# Designing a minibinder against a bacterial DNA repair methyltransferase

The starting design is a 92-residue minibinder that rests its helices 2 and 5, and the loop leading into helix 5, against a bacterial methylated-DNA--protein-cysteine methyltransferase.

Target sequence: MKSLYTVMPSPLGAVTIQANDQGLLGIWFETCTTKPDDLGERDDQHAVLSQTVTQLEEYFSGLRNEFDLPLAATGTDFQTQVWHALTTIPYGETWSYQDLANAIGNPKAVRAVGLANGKNPISIVVPCHRVIGKSGKLTGYAGGVERKQRLLALEKGSPL

Starting binder: MSSEKIRIVFDKNGNIAPLSYEEQAEAFKEIAKDPELREELKLVLPKEVTFEELENIETEEEVKRIKKILKSAIQINLLFEWGLEKIEEKNQ

Folding the sequences together gives this model.
């Protein structure tokens, strides 16, 4: 399948968005180490990419709490279970890694859940930033802990 | 003093510093030896990374190879954190 990408500005820095004909493949801040080397061709007019830019602009402005976008990211069965469960964490709420493990019906796989959370290819739309350590510690975020803090603050009502 | 223990500090990008490559290799070995961690890692590690490699990892080149395959700074840092925890448990 042919992949396409666009880049948008944000209050948190540039964001790269990649999609194919089945949907969204990824959203990365510029410092994410998991952004692929080959993004395909740039196409700012592609329907999924354009929809994603619009919805992210609304989210960053505090005007959108949920996303309506086709998702096409691939991973192991376990990874996709975790990423799907992440989408059920409400805006403005946070879960522990244990909560996420419980949600996928595998309460003993807390560390595996943390690893899968860290491999999330679709920042923000799949809200891995809403998962925090049991003591409230930010245990990491692909876009950096500072961006995670700002996203959580936005969702608690603090404009970016 | 409460700060006597040395813990790895994640930088703002989620990278662990300042581990030597020798320390990174030991952390990888320890996560590969732990049966409980091993079962969880099977769910998420790429197939290019085998437990046999991790159990026997020694050189800077081997460490760099594993990190390149994993790519995710978050995964790498979590693995190091858990490996170092296992090393600390052994030293008690």
């Amino acid at each position: 399948m042919k992949s396409l990408y666009t880049v948008m500005p944000s209050p948190l820095g540039a964001v790269t968005i990649q999609a194919n004909d089945q949907g969204l493949l990824g959203i990365w801040f510029e410092t994410c180490t998991t952004k692929p080397d080959d993004l395909g061709e740039r196409d700012d007019q592609h329907a999924v990419l354009s929809q994603t830019v619009t919805q992210l602009e609304e989210y960053f402005s505090g005007l959108r709490n949920e996303f309506d976008l086709p998702l096409a990211a691939t991973g192991t069965d376990f990874q996709t279970q975790v990423w799907h469960a992440l989408t059920t964490i409400p805006y403005g709420e946070t879960w522990s890694y244990q909560d996420l493990a419980n949600a996928i019906g595998n309460p003993k796989a807390v560390r595996a859940v943390g690893l899968a959370n860290g491999k999330n290819p679709i920042s923000i739309v799949v809200p891995c930033h809403r998962v925090i350590g049991k003591s409230g510690k930010l245990t990491g975020y692909a876009g950096g802990v500072e961006r995670k803090q700002r996203l959580l603050a936005l969702e608690k009502g603090s404009p970016l | 003093m409460s700060s006597e223990k040395i813990r790895i500090v994640f930088d703002k990008n989620g990278n662990i510093a300042p581990l030597s490559y020798e320390e990174q290799a030991e952390a990888f070995k320890e996560i590969a030896k732990d049966p409980e961690l091993r079962e969880e890692l099977k769910l998420v590690l790429p197939k290019e990374v085998t437990f046999e490699e991790l159990e026997n990892i020694e050189t800077e080149e081997e460490v760099k190879r594993i990190k390149k395959i994993l790519k995710s700074a978050i995964q790498i840092n979590l693995l190091f954190e858990w490996g170092l925890e296992k090393i600390e448990e052994k030293n008690q």

Nothing here is measured in a laboratory: the structures are predicted, and every effect is judged from the prediction's score for the interface.

On binder helix 2, Leu37 and Glu40 meet the target's Arg111, while Leu43 and Val44 lie against its Phe78 and Ala112. Binder residues 70 to 73 form hydrogen bonds with the target's Thr33, Gly118 and Lys119. On helix 5, Ile74 faces the target's Gly118 and its Gly140 to Ala142 loop, and Gln75, Leu78, Leu79 and Trp82 gather around the target's Leu115.

Each mutant is made from, and compared with, the best design so far, called the incumbent.

## Helix 5 and its neighbours

K71H is expected to reduce affinity sharply. The binder's Lys71 makes a backbone-mediated hydrogen bond with the target's Thr33, and with histidine the model cannot place the binder reliably. That bond does not obviously require lysine, so the contacts leave the loss unexplained.

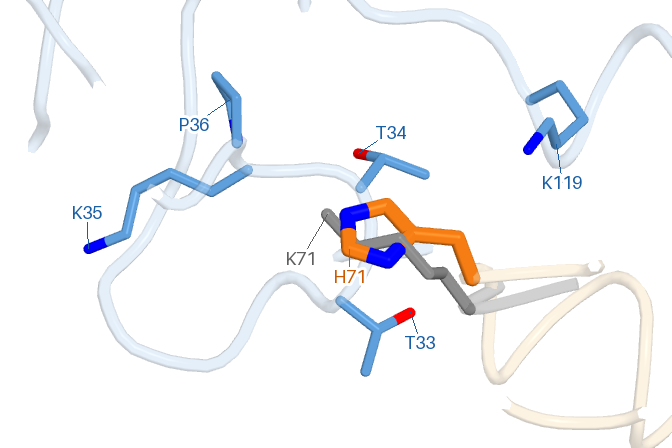
K71H near the target's Thr33, Lys35 and Pro36, with the old side chain gray, the new one orange and target residues blue. Throughout, dashed lines are the polar contacts of just the one model drawn; some don't hold up in repeat predictions, and the text doesn't count them.

I74M/L78H is predicted to bind more weakly, and its docking is uncertain. The binder's Ile74 normally sits against the target's Gly118, Gly140, Tyr141 and Ala142, and Leu78 against its Leu115. Methionine is longer than isoleucine and histidine more polar than leucine, so either could disturb the fit.

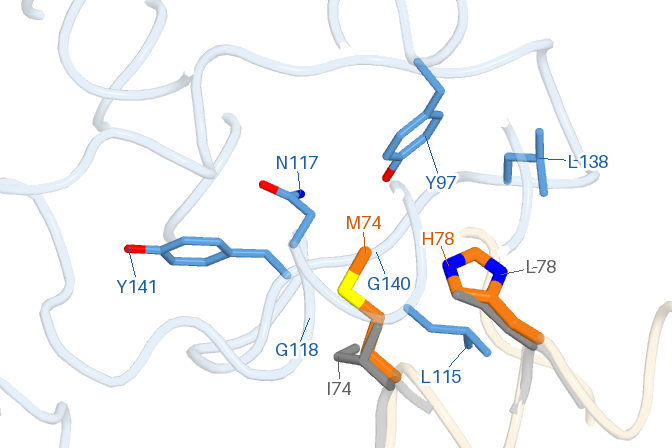
I74M/L78H with the target's Leu115, Gly118, Gly140 and Tyr141.

L37F/W82F is predicted to be advantageous and becomes the incumbent. The partners stay the same: binder residue 37 touches the target's Arg111, and residue 82 touches its Arg111 and Leu115. Aromatic rings can lie favorably against arginine, and two phenyl rings may fit this one better than leucine and a bulky indole. Neither mutation can be credited alone.

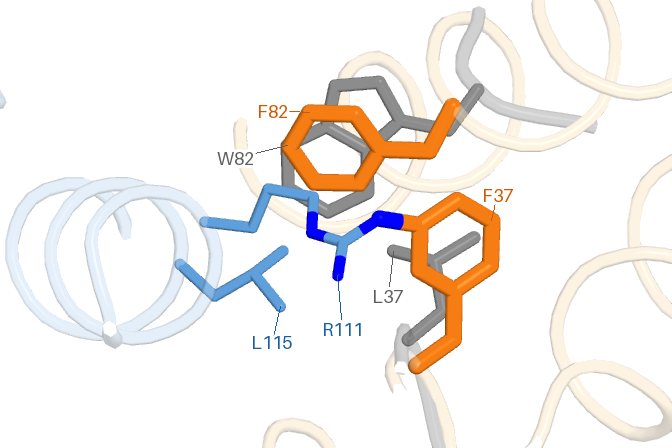
L37F/W82F beside the target's Arg111 and Leu115.

With L78E, the modelled interaction gets much weaker. In the incumbent, Leu78 covers the target's Gly114 and Leu115, whereas the mutant has no dependable placement. A carboxylate would probably shed water here without finding a compensating partner.

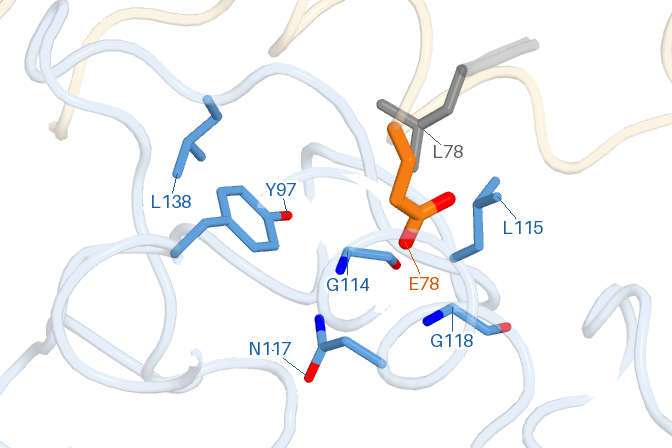
L78E with the target's Gly114, Leu115 and Leu138.

I74P/E81Q is far inferior by the score and yields no trustworthy complex. The binder's Ile74 had contacted the target's Gly118 and nearby loop, and Glu81 its Leu138. Proline constrains the backbone and could distort the start of helix 5, though removing the charge at 81 may also contribute.

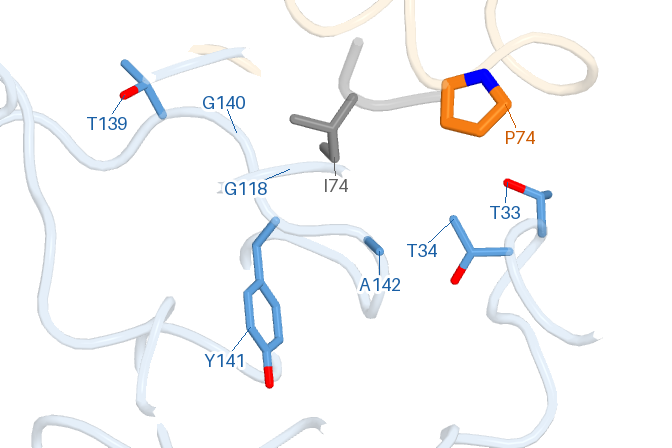
I74P near the target's Gly118 and Thr139 to Ala142.

I74V is expected to enhance affinity, and it is carried forward. The binder's Val74 keeps all four of isoleucine's partners, the target's Gly118, Gly140, Tyr141 and Ala142. Glycines leave the backbone exposed to close approach, so a branched side chain one carbon smaller plausibly seats more comfortably.

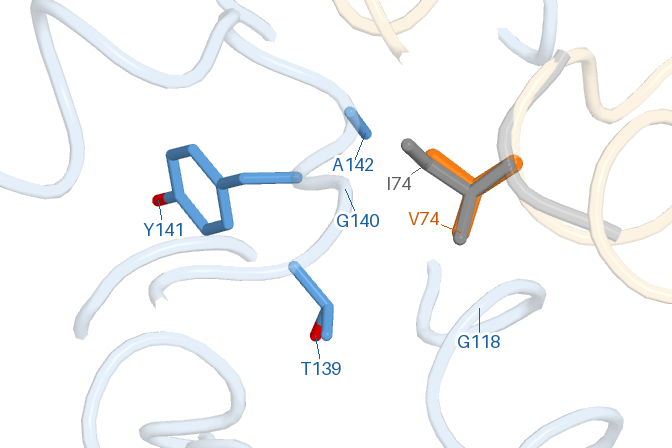
I74V against the target's Gly118, Gly140, Tyr141 and Ala142.

## Helix 2 and the binder's loops

L43A/S72A is predicted to be highly damaging. The binder's Leu43 had a backbone-mediated hydrogen bond with the target's Thr76 and leaned on its Phe78, while Ser72 bonded to the backbone of its Gly118 and touched its Lys119. Neither alanine holds a lasting contact, and the binder docks differently. Losing nonpolar bulk, the hydroxyl or both could be responsible.

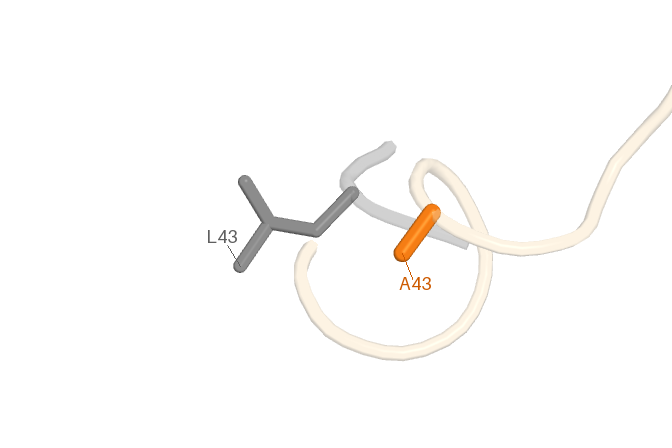
L43A, with the earlier binder superposed on the mutant and no target residue near enough to draw.

K12N is predicted to be tolerated, scoring about level with the incumbent, which stays. The binder's Lys12 only grazes the target's Val145 and Glu146, and asparagine makes no persistent contact. This fringe interaction seems to contribute little.

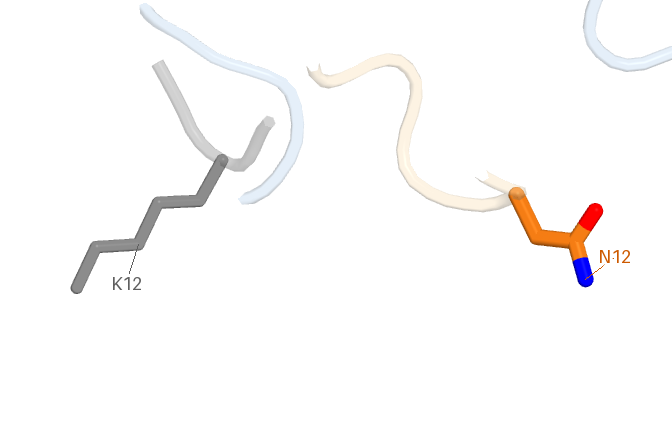
K12N, with the earlier binder superposed on the mutant and no target residue in range.

S72T is predicted to bind far more weakly, with no reliable docking. Threonine retains a hydroxyl like the one with which the binder's Ser72 can reach the backbone of the target's Gly118, but adds a methyl branch. The site probably needs a very small side chain as well as a hydrogen bond.

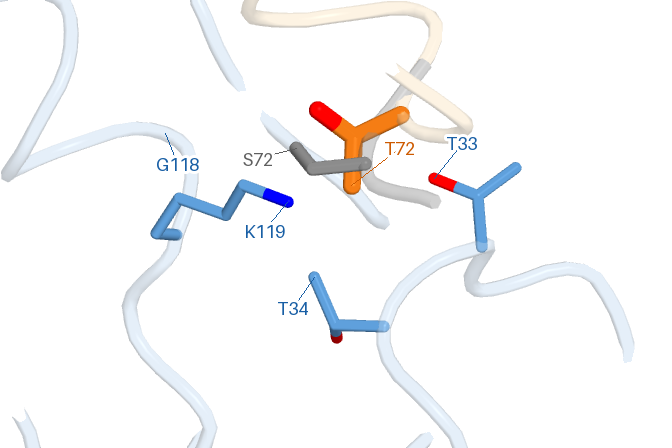
S72T among the target's Thr33, Thr34, Gly118 and Lys119.

For E40F/S72L, the modelled interaction gets much weaker and the complex is poorly defined. The incumbent's Glu40 bonds to the backbone of the target's Arg111 and Ala112 and forms a salt bridge with that arginine. Phenylalanine can do neither, and leucine at 72 has no hydroxyl for the target's Gly118. Two polar anchors go at once, so their costs cannot be separated.

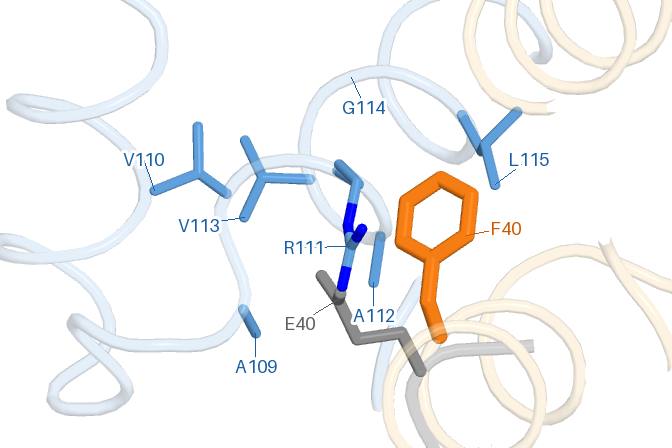
E40F superposed on the earlier complex, beside the target's Ala109 to Ala112.

F10Y/N15S is superior by the score and takes over as incumbent. The binder's Phe10 only brushed the target's Thr139, and Asn15, Tyr10 and Ser15 all lack stable contacts with the target. The interface does not explain the gain, although an effect on the binder's own loop is conceivable.

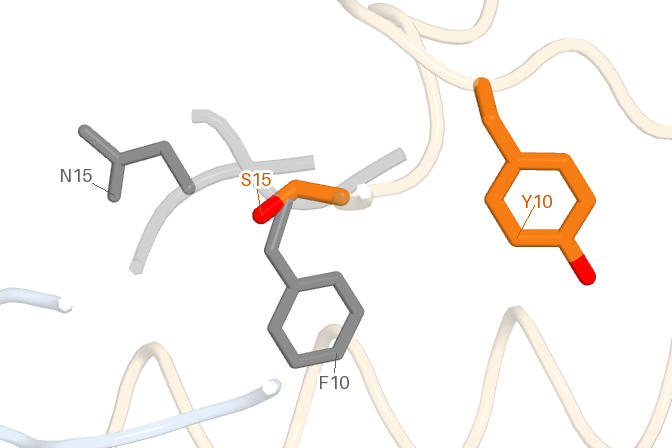
F10Y/N15S, with the earlier binder superposed on the mutant and no target residue close enough to show.

## Around the target's Arg111 and Leu115

A17V/Q75G is expected to reduce affinity greatly. Binder residue 17 stays away from the target in both forms. Gln75 had rested on the target's Leu115 and bonded to its backbone, which glycine only skims. The binder shifts: its Ser72 trades the target's Gly118 for the backbone of Gly114 and Leu115, and its Leu43 and Ala73 lose their hydrogen bonds. Glycine, which also destabilizes helices, is a plausible cause but is not tested alone.

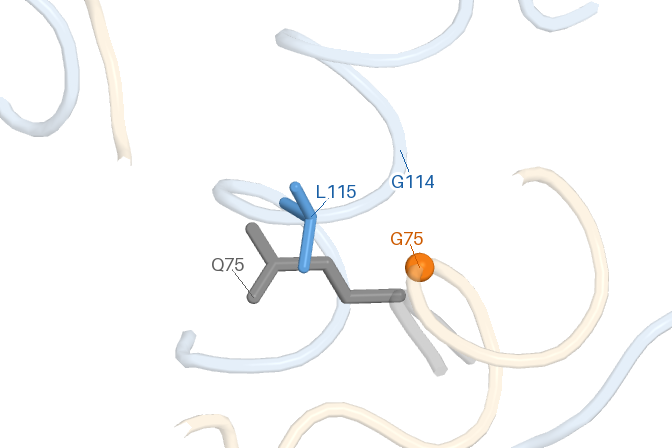
Q75G near the target's Gly114 and Leu115, with the earlier binder superposed on the mutant.

F37E is predicted to be severely damaging. The binder's new Glu37 still touches the target's Arg111 and forms a salt bridge with it, as does Glu85, but Glu40 loses its own. The acids may be competing for one arginine, while the nonpolar cover from the ring is gone. Additional salt bridges need not improve an interface.

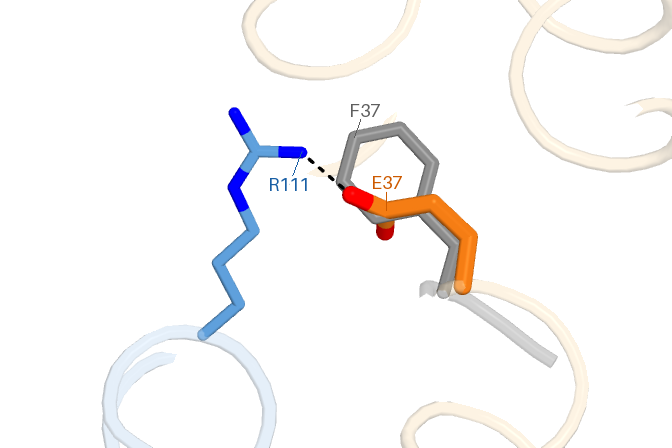
F37E beside the target's Arg111.

F37L/F82Y is inferior by the score. The binder's Leu37 still meets the target's Arg111, and Tyr82 keeps phenylalanine's contacts while adding a hydrogen bond to that arginine's backbone. However, the binder's Lys86 now lies near the same positive charge. Repulsion, the lost ring at 37 or the cost of burying a hydroxyl could outweigh the new bond.

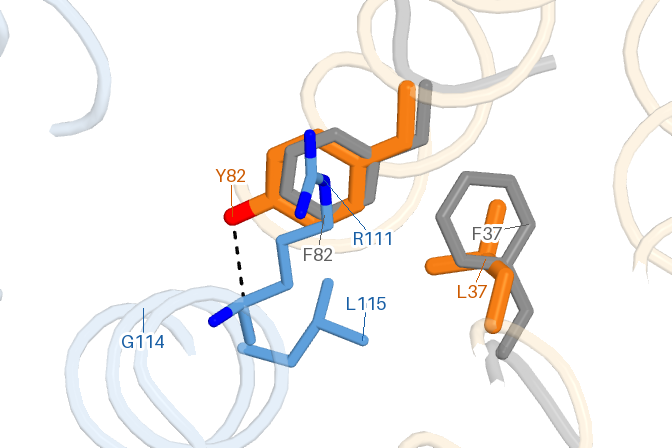
F37L/F82Y with the target's Arg111, Gly114 and Leu115.

E40R/L43I is predicted to bind much more weakly, and the model settles on no convincing arrangement. The binder's Glu40 had accepted backbone hydrogen bonds from the target's Val110, Arg111 and Ala112 and paired with the arginine's charge. Arginine at 40 would bring donors and positive charge to a site suited to the opposite. Isoleucine may also fit the target's Phe78 differently from leucine.

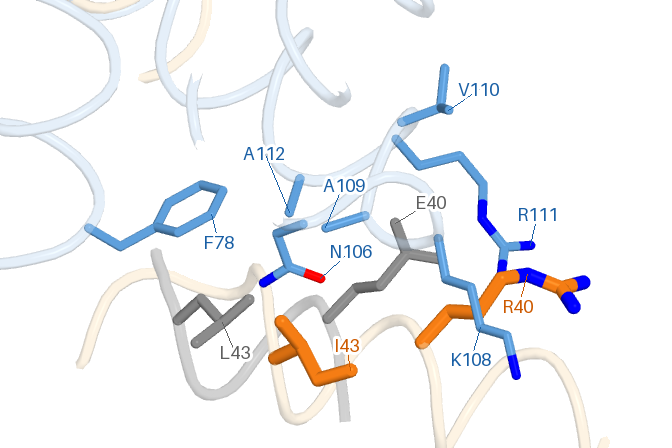
E40R/L43I superposed on the earlier complex, near the target's Phe78 and Ala109 to Ala112.

K71F/L78W is expected to reduce affinity steeply, leaving the binder's position unresolved. The original Lys71 bonds with the target's Thr33, and Leu78 fits against its Gly114 and Leu115. Tryptophan may be too large for that surface, but since K71H alone was predicted to be very damaging, the ring at 71 could be enough.

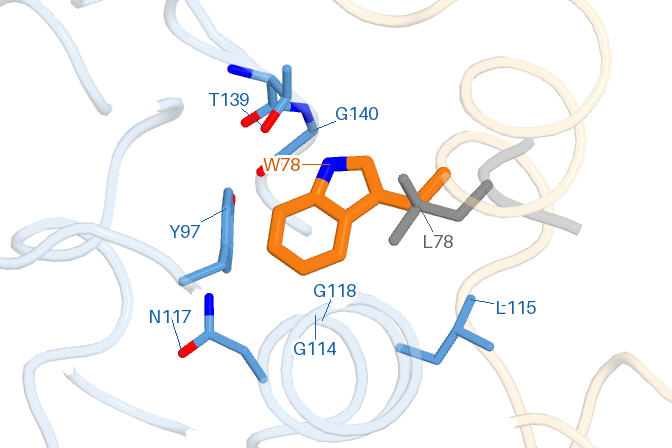
L78W with the target's Gly114, Leu115 and Gly118.

With F37L/Q75G, the modelled interaction gets weaker. The binder's Leu37 maintains contact with the target's Arg111, but Gly75 loses the hydrogen bond to its Leu115 and hardly reaches that residue. The binder's Leu43 also loses its bond with the target's Thr76, and Lys86 approaches the target's Arg111. Both mutants containing Q75G give up the same bond at 75, which suggests, without proving, that the glutamine matters.

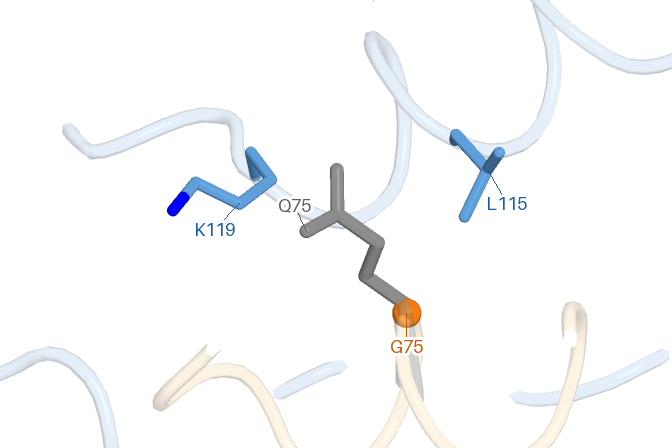
Q75G beside the target's Leu115 and Lys119.

## The resulting design and its interface

The best design overall carries F10Y/N15S/L37F/I74V/W82F. It is predicted to bind far more tightly than the starting design, and its interface is modelled with confidence.

Final binder: MSSEKIRIVYDKNGSIAPLSYEEQAEAFKEIAKDPEFREELKLVLPKEVTFEELENIETEEEVKRIKKILKSAVQINLLFEFGLEKIEEKNQ

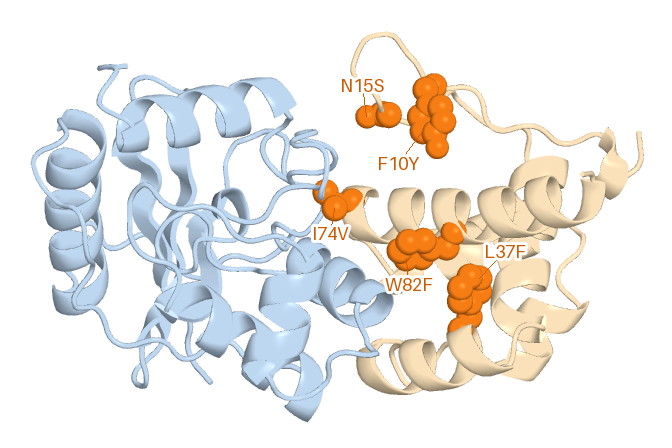
The whole final complex, with the target pale blue, the binder pale orange and side chains that differ from the start as orange spheres.

Around the target's Arg111, the predictions favor glutamate at binder position 40, where it can both pair with the charge and accept backbone hydrogen bonds. They favor phenylalanines at 37 and 82 as a pair, with Leu43 and Val44 covering the target's nearby Phe78.

Along the target's Gly114 to Lys119, the preferred binder residues are leucine at 78, glutamine at 75 and serine at 72, with Leu79 adding cover for the target's Leu115. Position 74 does best with a compact valine. Lys71 is worth retaining, as is the Tyr10 and Ser15 pair, though the contacts explain neither preference.

The clearest things to avoid, according to the single mutations, are glutamate at 37 or 78, threonine at 72 and histidine at 71. The double mutants also caution against replacing Glu40 or Gln75. Overall, the models favor snug nonpolar side chains combined with a few precisely placed hydrogen bonds to the target's backbone.